Biochemist: The target is a bacterial cysteine-rich CPCC domain-containing protein.

Target sequence: MHHRKQAAGMTSDPQDSPLPCPCCDRKTLGERGGYEICAVCGWEDDGQDDDNADEVLGGPNGALSLTQARVNYRQFGASARERVTRVRPPRPDEL

Starting antibody Fv: VH: QITLKESGPTLVKPTQTLTLTCTFSGFSFDAPPVLISWIRQPPGKALEWLALIFGDGYPLNNPSLKSRLTVTKDTSKNQVVLTMTNMDPVDTATYYCARIYKEEGVDYWGQGTLVTVSS VL: DIQMTQSPSSLSTSVGDRVTITCRASQGVDDSVAWYQQKPGKAPKLLIYEASTLYSGVASRFSGSGSGTDFTFTISSLQPEDVATYFCQQTWDSPPTFGQGTKLEIK

Folding the sequences together gives this model.
């Protein structure tokens, strides 16, 4: 239920600056593993990273592994084809 | 200068297959973030998205029309082709070829071509 | 599919008036909404994307706001050349569906 950014309960990540999305490597995430949707590639951050990138966790990314999402982003600019119209180019401060 | 232009028949009989060609210029279609889309508008009615196609040739078709639609590209000719089978009078509409640039939605439209389906 | 419902379906008002058109999505679309202007016999023209970002070359009297499910398009001071039909579109999910349109006329 809740709004996207605010982490209730929350505490912010000890780093206040945005963190890199594990799919596109752009600094778009306020924290890792919080199910935030990356504005640049559309990956929904379930906490996957290099250690388990090949796994399909079956959560908000469905049948998509992080490894496949990374390939997709390089190939057509989004983590999945269905997400292509929701994403935007990275901003200079996200590189 | 970015342009898109639709070409093909303006009168089609019921049950026939419609083939429309979009010829575009002024931009590259071989890489993201650019997509080309087909959109139609029946007279006096809302716009209906038909399909889009990625620079690598992968299509996404409207599920309600999916079995009737084929979209292909010929990048060497700067063309995208829409084929729609089993035409019916309810398919009478202006058909647009259009460019999508990421989250901007449709930023450039062809002038459209009216296709009338009648006996 | 995500449904986009516009209100009102038609509107008649005077030059210089503020015009407000709303669009409601059947589910959350974040800020992924675009607004288009279409004059009779012509293709639509993009005005606003990402709910509130003015497309290049569009007059500053046009604006948009909203997020989630409720979106508003505003013309701050209606001009005679603004007579047209206006459509919203969600760009969040495929198929990127359009609203049914709002026909705007001058009294």
């Amino acid at each position: 239920m809740h709004h996207r950014k605010q982490a209730a309960g929350m505490t912010s990540d000890p780093q206040d600056s945005p963190l890199p999305c594990p799919c596109c490597d752009r600094k778009t995430l306020g924290e890792r593993g919080g199910y935030e949707i990356c504005a640049v590639c559309g990956w929904e951050d379930d906490g996957q990273d290099d250690d388990n990138a090949d796994e399909v966790l079956g959560g908000p990314n469905g049948a998509l592994s992080l490894t496949q999402a990374r390939v997709n982003y390089r190939q057509f600019g989004a983590s999945a084809r269905e997400r292509v119209t929701r994403v935007r180019p990275p901003r200079p401060d996200e590189l | 200068q970015i342009t898109l232009k639709e070409s093909g028949p303006t009168l089609v009989k019921p049950t026939q297959t419609l083939t429309l060609t979009c010829t575009f210029s002024g931009f590259s279609f071989d890489a993201p973030p650019v997509l080309i889309s087909w959109i139609r508008q029946p007279p006096g009615k809302a716009l209906e998205w038909l399909a889009l196609i990625f620079g690598d040739g992968y299509p996404l078709n409207n599920p309600s029309l999916k079995s009737r639609l084929t979209v292909t590209k010929d990048t060497s000719k700067n063309q995208v082709v829409l084929t729609m089978t089993n035409m019916d009078p309810v398919d009478t509409a202006t058909y647009y070829c259009a460019r999508i640039y990421k989250e901007e939605g449709v930023d450039y439209w062809g002038q459209g071509t009216l296709v009338t389906v009648s006996s | 599919d995500i449904q986009m419902t516009q209100s009102p379906s038609s509107l008649s008002t005077s030059v210089g008036d503020r015009v407000t058109i709303t669009c409601r999505a059947s589910q959350g679309v974040d800020d992924s909404v675009a607004w288009y202007q279409q004059k009779p016999g012509k293709a639509p023209k993009l005005l606003i994307y990402e709910a509130s970002t003015l497309y290049s070359g569009v007059a500053s009297r046009f604006s948009g706001s909203g997020s989630g499910t409720d979106f508003t398009f505003t013309i701050s001071s209606l001009q005679p050349e603004d007579v047209a039909t206006y459509f919203c579109q969600q760009t969040w999910d495929s198929p990127p569906t359009f609203g049914q349109g709002t026909k705007l006329e001058i009294k």

All structures and binding effects discussed here are computed, not measured.

Numbering sequentially along each chain, what does VH F54→L + VL W92→R do?

Structural biologist: It ranks far worse than the starting design, which remains the parent. There, VH F54 rests against target F76, R81 and V84, while VL W92 lies against target I37 and R86. The mutant cannot be placed reliably on the target. Losing aromatic surface is a plausible cause, but neither mutation can be singled out.

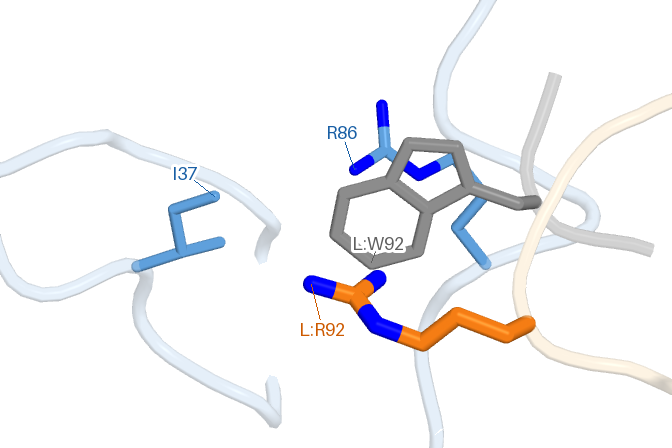
VL W92→R near target I37 and R86, with the old side chain gray, the new one orange and target residues blue. These views use one predicted model apiece and draw its polar contacts as dashes; only those that persist from model to model count as bonds in the text.

Biochemist: What about VH Y58→F + VL S94→R?

Structural biologist: The pair is predicted to impair binding severely. VH Y58 leans on target R81, and VL S94 grazes target E82. With no dependable model of the new complex, I cannot separate the missing hydroxyl from the added arginine.

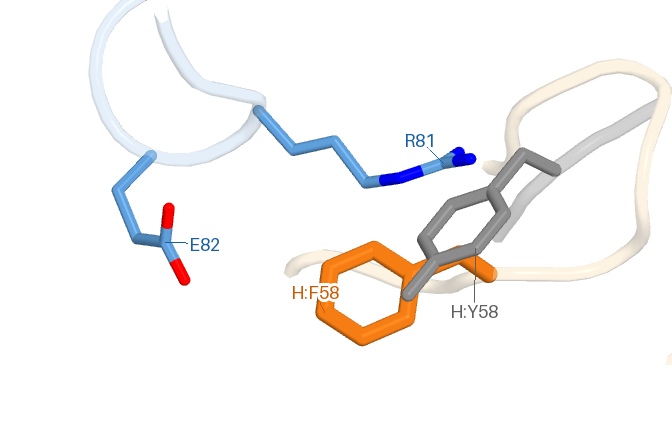
VH Y58→F beside target R81 and E82.

Biochemist: And VL T91→Y + VL W92→D?

Structural biologist: That is a much poorer predicted binder, with no trustworthy pose. The original CDR-L3 residues cover target I37, T85 and R86 and make backbone hydrogen bonds to T85 and R86. Enlarging one while shrinking and charging the other may spoil that fit.

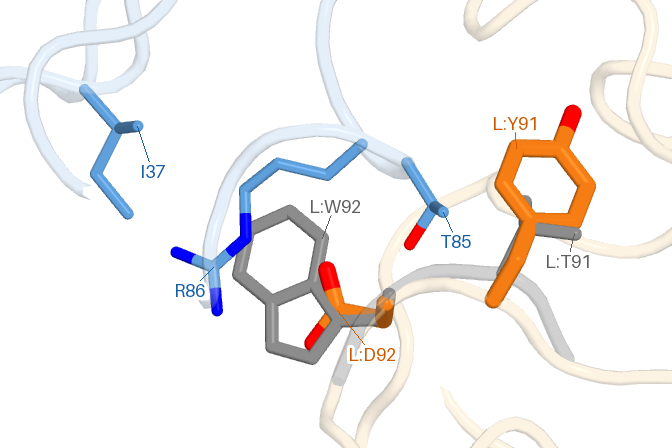
VL T91→Y + VL W92→D overlaid on the parent's pose, with target I37, T85 and R86.

Biochemist: How does VH F54→V + VL D30→Q fare?

Structural biologist: It ranks far worse, and its placement is uncertain. VL D30 has no consistent target contact, so suspicion falls on valine, probably too short to span target F76, R81 and V84 as phenylalanine does.

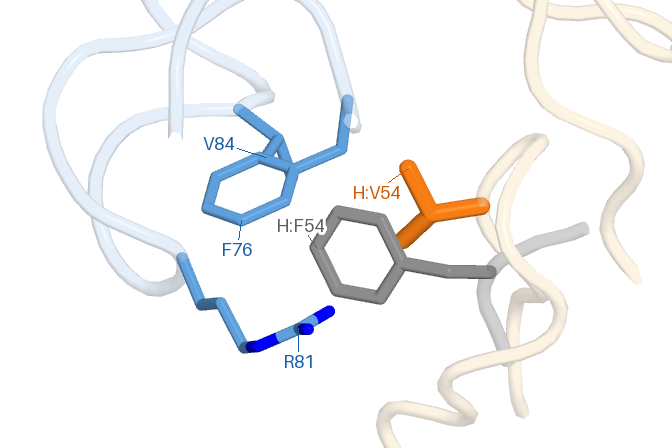
VH F54→V with target F76, R81 and V84.

Biochemist: What happens with VH D56→W + VH Y58→Q?

Structural biologist: Together they are predicted to be very harmful. In the parent, VH D56 hydrogen-bonds to target Q75 and forms a salt bridge with target R81, which VH Y58 also touches. The new contacts are unclear, but removing both the charge and the neighboring ring probably leaves that arginine poorly accommodated.

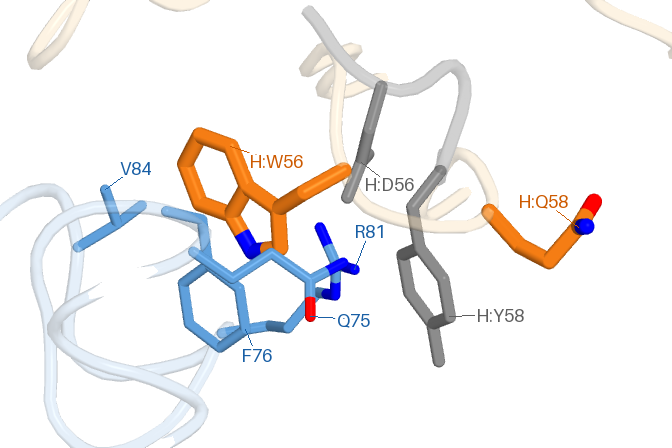
VH D56→W + VH Y58→Q overlaid on the parent's pose, near target Q75 and R81.

Biochemist: And VL D30→W + VL S32→E?

Structural biologist: This design ranks far worse and has no convincing docked arrangement. VL D30 lacks a steady partner and VL S32 only brushes target R86, so the old contacts do not explain the drop.

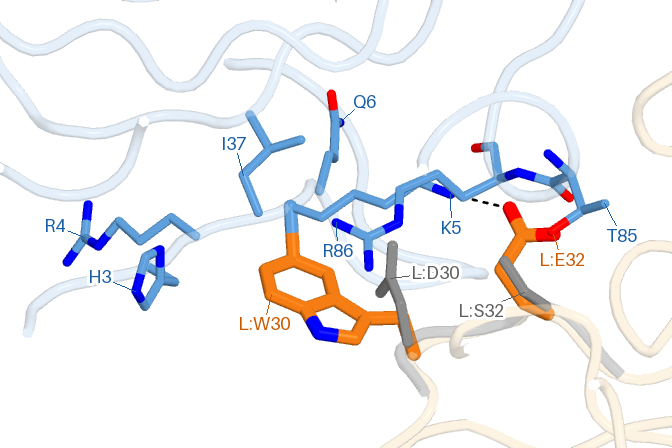
VL D30→W + VL S32→E near target R4, K5, I37 and R86.

Biochemist: What does VH L60→R do?

Structural biologist: It is predicted to impair binding greatly. The leucine lies against target R81, so an arginine here would bring positive charges together. Repulsion is a reasonable inference, although there is no reliable pose to show it.

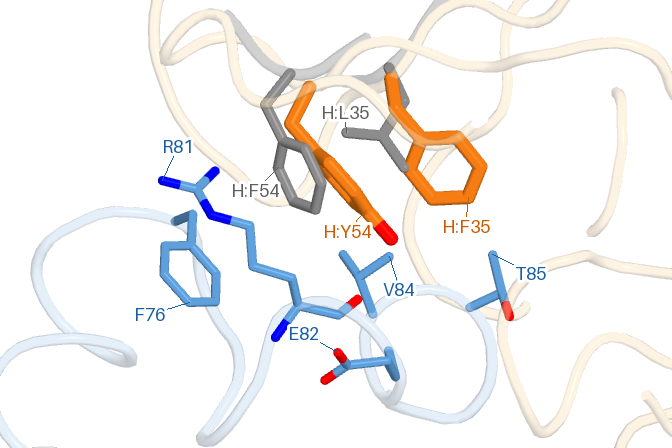
VH L35→F + VH F54→Y overlaid on the parent's pose, near target F76, R81 and V84.

Biochemist: That leaves out a design that comes just before VH L60→R. What does VH L35→F + VH F54→Y do?

Structural biologist: It gives a much poorer predicted binder that cannot be positioned with confidence. Both original residues touch target V84, and enlarging them together may crowd this hydrophobic patch. Neither this pair nor VH L60→R is carried forward.

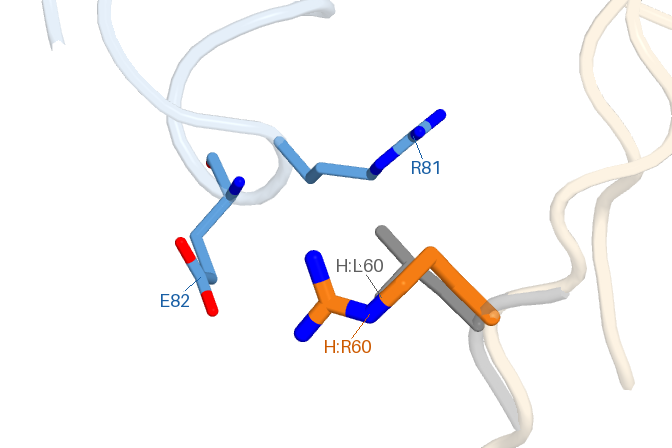
VH L60→R overlaid on the parent's pose, beside target R81 and E82.

Biochemist: What about VL S32→E alone?

Structural biologist: It is predicted to be harmless, ranking about level, so the parent stays. Glutamate makes fuller contact with target R86 than serine does, while VH E103 loses its backbone hydrogen bond with target V87. The earlier drop therefore seems to need VL D30→W, alone or in combination.

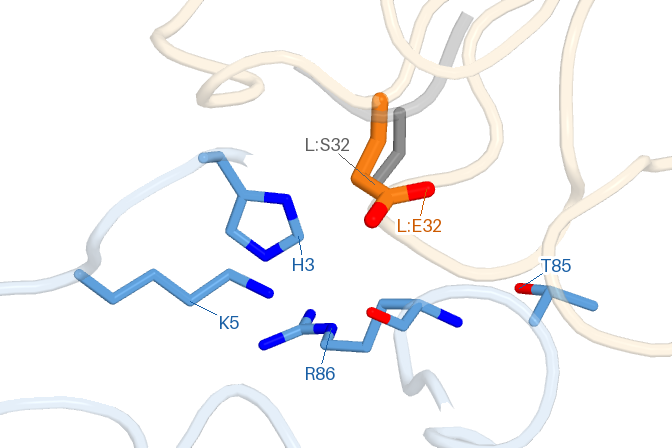
VL S32→E with target H3, K5, T85 and R86.

Biochemist: And VH D56→G + VL T91→A?

Structural biologist: They rank far worse, with no dependable pose. Glycine removes the carboxylate that engages target Q75 and R81, and alanine trims the side chain against target T85. Either loss could matter.

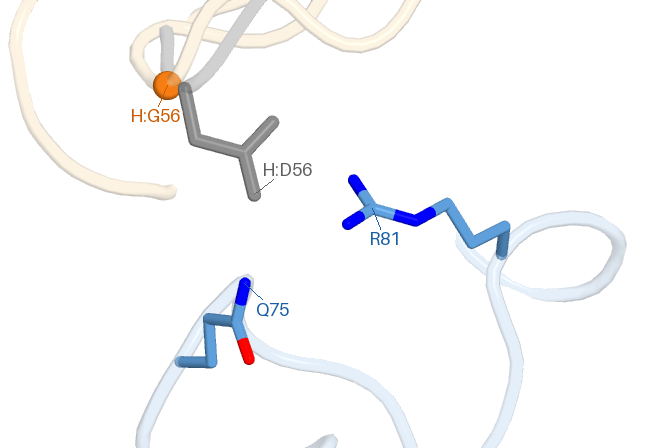
VH D56→G overlaid on the parent's pose, with target Q75 and R81.

Biochemist: How does VH K102→G fare?

Structural biologist: It is predicted to improve binding greatly, and this design becomes the parent. Lysine rests on target P89, whereas glycine only skims target V84, T85 and V87. The gains are nearby: VH P33 and VH Y101 now meet target P89, and VH E103 reaches target R86. Removing a long, positive side chain may let CDR-H3 settle closer to this arginine-rich stretch.

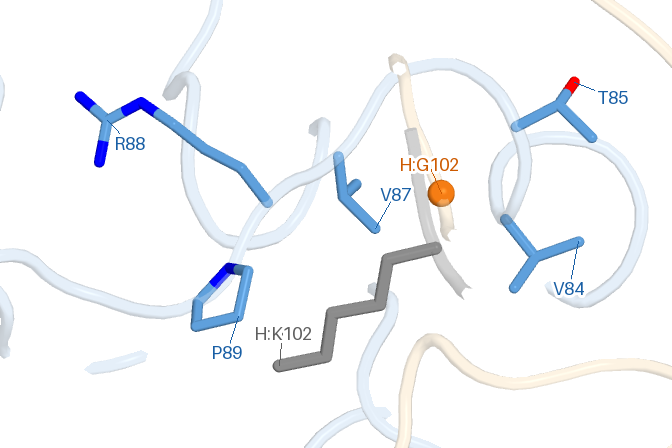
VH K102→G with target V84, T85, V87, R88 and P89.

Biochemist: What does VL T91→Y do on that parent?

Structural biologist: It ranks worse. Tyrosine keeps the packing and backbone hydrogen bond with target T85, but the backbone bond to target R86 disappears, as does the one between VL S94 and target E82. The large ring may nudge CDR-L3 out of position.

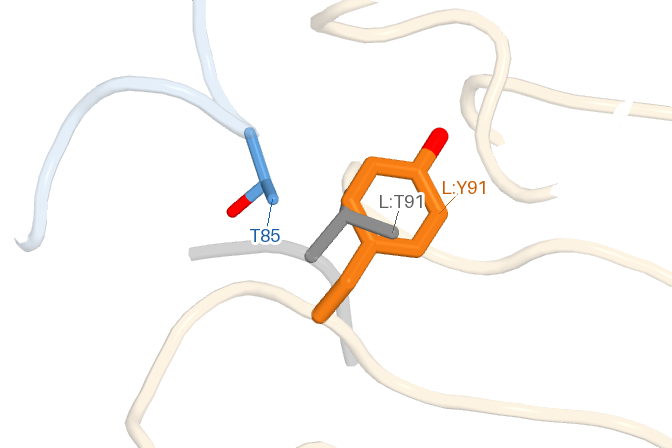
VL T91→Y beside target T85.

Biochemist: And VH P32→N + VL S32→I?

Structural biologist: The combination is predicted to be harmful. Asparagine keeps proline's contacts with target F76 and G77, while the isoleucine and VL W92 pick up target R4. However, the backbone bonds from VL T91 to target R86 and VL S94 to target E82 are lost, which may outweigh the new packing.

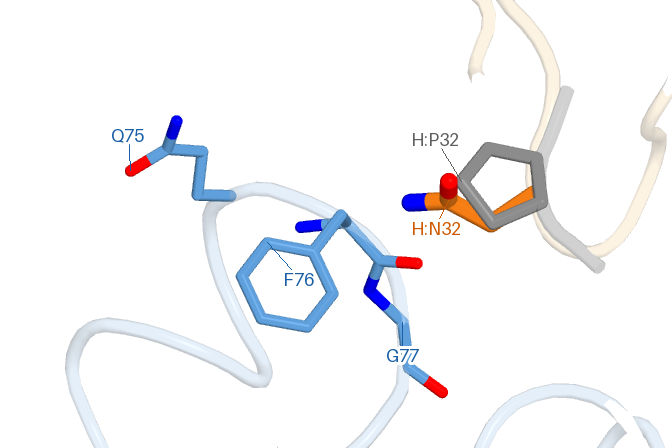
VH P32→N with target Q75, F76 and G77.

Biochemist: What about VH L35→F + VL D93→N?

Structural biologist: It is a far poorer predicted binder. Phenylalanine still meets target V84, and asparagine hydrogen-bonds to target R86 where aspartate merely grazes target E82 and T85. But the pose shifts, separating VH Y101 from target P89, VH E103 from target R86, and VL D31 from its salt-bridge partner, target R4. Extra bulk at VH 35 could be responsible, though it is not isolated.

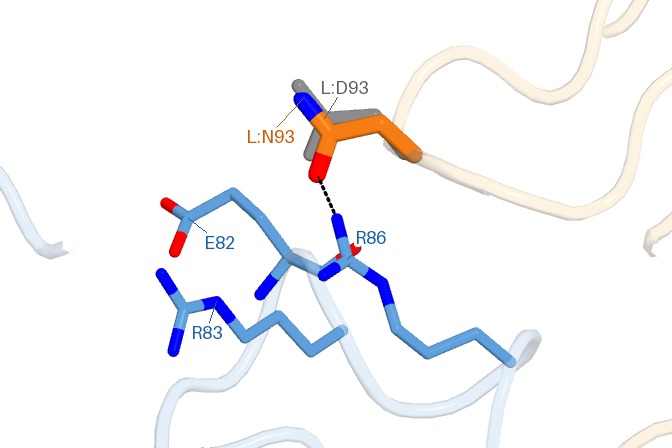
VL D93→N with target E82, R83 and R86.

Biochemist: What happens with VH E103→I + VL T91→L?

Structural biologist: The ranking is essentially unchanged, and the parent stays. Isoleucine loses target R88 but keeps target R86 and the backbone bond with target V87, suggesting that the charge is dispensable. Leucine holds target T85, while the VL D31 salt bridge goes. The same backbone bonds vanish as with VL T91→Y, so their loss does not always lower the ranking.

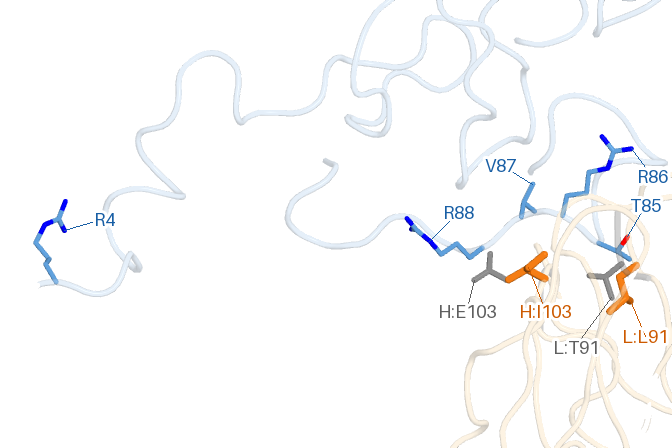
VH E103→I + VL T91→L with target T85, R86, V87 and R88.

Biochemist: And VH P33→L + VL D31→T?

Structural biologist: The pair is predicted to be helpful, and both mutations carry forward. Where proline touches target P89, leucine also reaches target G77 and R88 and forms a backbone hydrogen bond with target F76, possibly using the amide hydrogen that proline lacks. Meanwhile, VH P32 lets go of target F76 and G77. Threonine trades the salt bridge with target R4 for a light touch on target K5, which VL W92 now contacts too. The credit cannot be divided between the mutations.

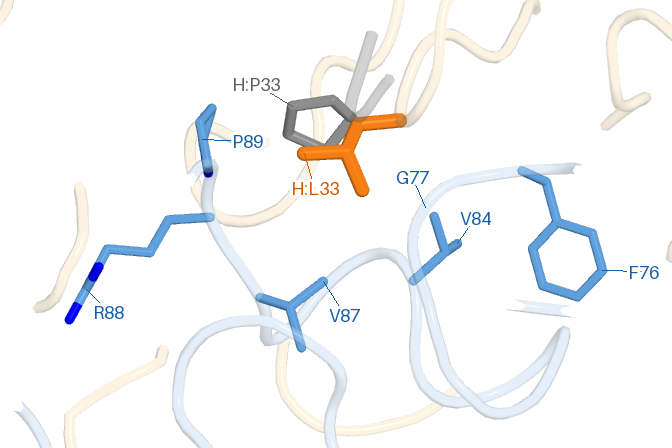
VH P33→L with target F76, G77, R88 and P89.

Biochemist: How does VH L60→E + VL P96→L fare?

Structural biologist: It ranks better and becomes the parent. Glutamate gives up leucine's packing on target R81 without finding a steady partner, and VL L96 just reaches target T85, where proline has no regular contact. Target K5 loses salt bridges with VH E103 and VL E50 and a hydrogen bond with VL S32. These contacts do not explain the gain. Negative charge near target R81 may help, consistent with VH L60→R, but the VL mutation could also be responsible.

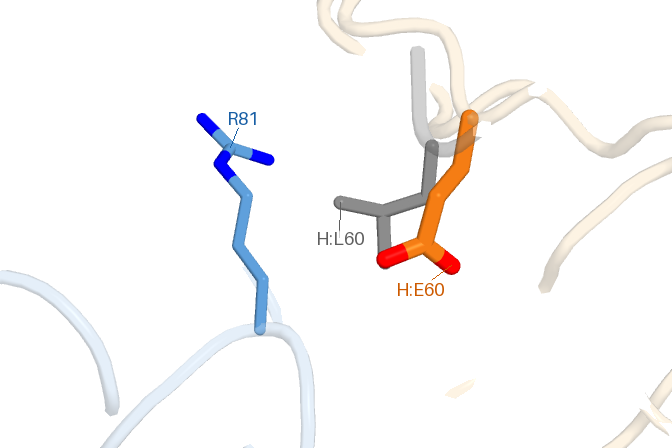
VH L60→E beside target R81.

Biochemist: Which design ranks best overall?

Structural biologist: The one carrying VH P33→L + VH L60→E + VH K102→G + VL D31→T + VL P96→L. It is a far better predicted binder than the start, with a confidently modelled interface.

Its sequence: VH: QITLKESGPTLVKPTQTLTLTCTFSGFSFDAPLVLISWIRQPPGKALEWLALIFGDGYPENNPSLKSRLTVTKDTSKNQVVLTMTNMDPVDTATYYCARIYGEEGVDYWGQGTLVTVSS VL: DIQMTQSPSSLSTSVGDRVTITCRASQGVDTSVAWYQQKPGKAPKLLIYEASTLYSGVASRFSGSGSGTDFTFTISSLQPEDVATYFCQQTWDSPLTFGQGTKLEIK

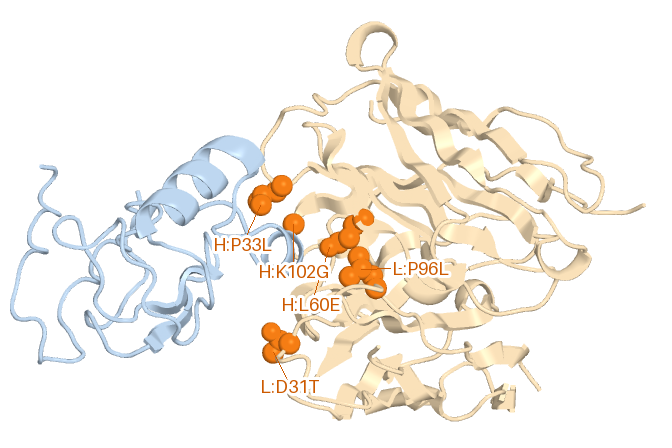
The whole final complex, target pale blue and binder pale orange, with side chains that differ from the start as orange spheres.

Biochemist: What does this target want from a binder?

Structural biologist: The predictions favor hydrophobic side chains of the right size around target F76 and V84, supplied by VH F54 and VH L35. Target R81 suits an acid at VH 56 and an aromatic ring at VH 58. Glycine is favored at VH 102, with VH L33 and VH Y101 covering target P89. Backbone hydrogen bonds from VL T91, VL W92 and VH E103 hold target T85 through V87, and the tryptophan also lies against target R86.

They disfavor arginine at VH 60, lysine at VH 102 and tyrosine at VL 91. Less certainly, because the evidence comes from paired mutations, they argue against enlarging VH L35 or replacing VH F54, VH D56 or VL W92.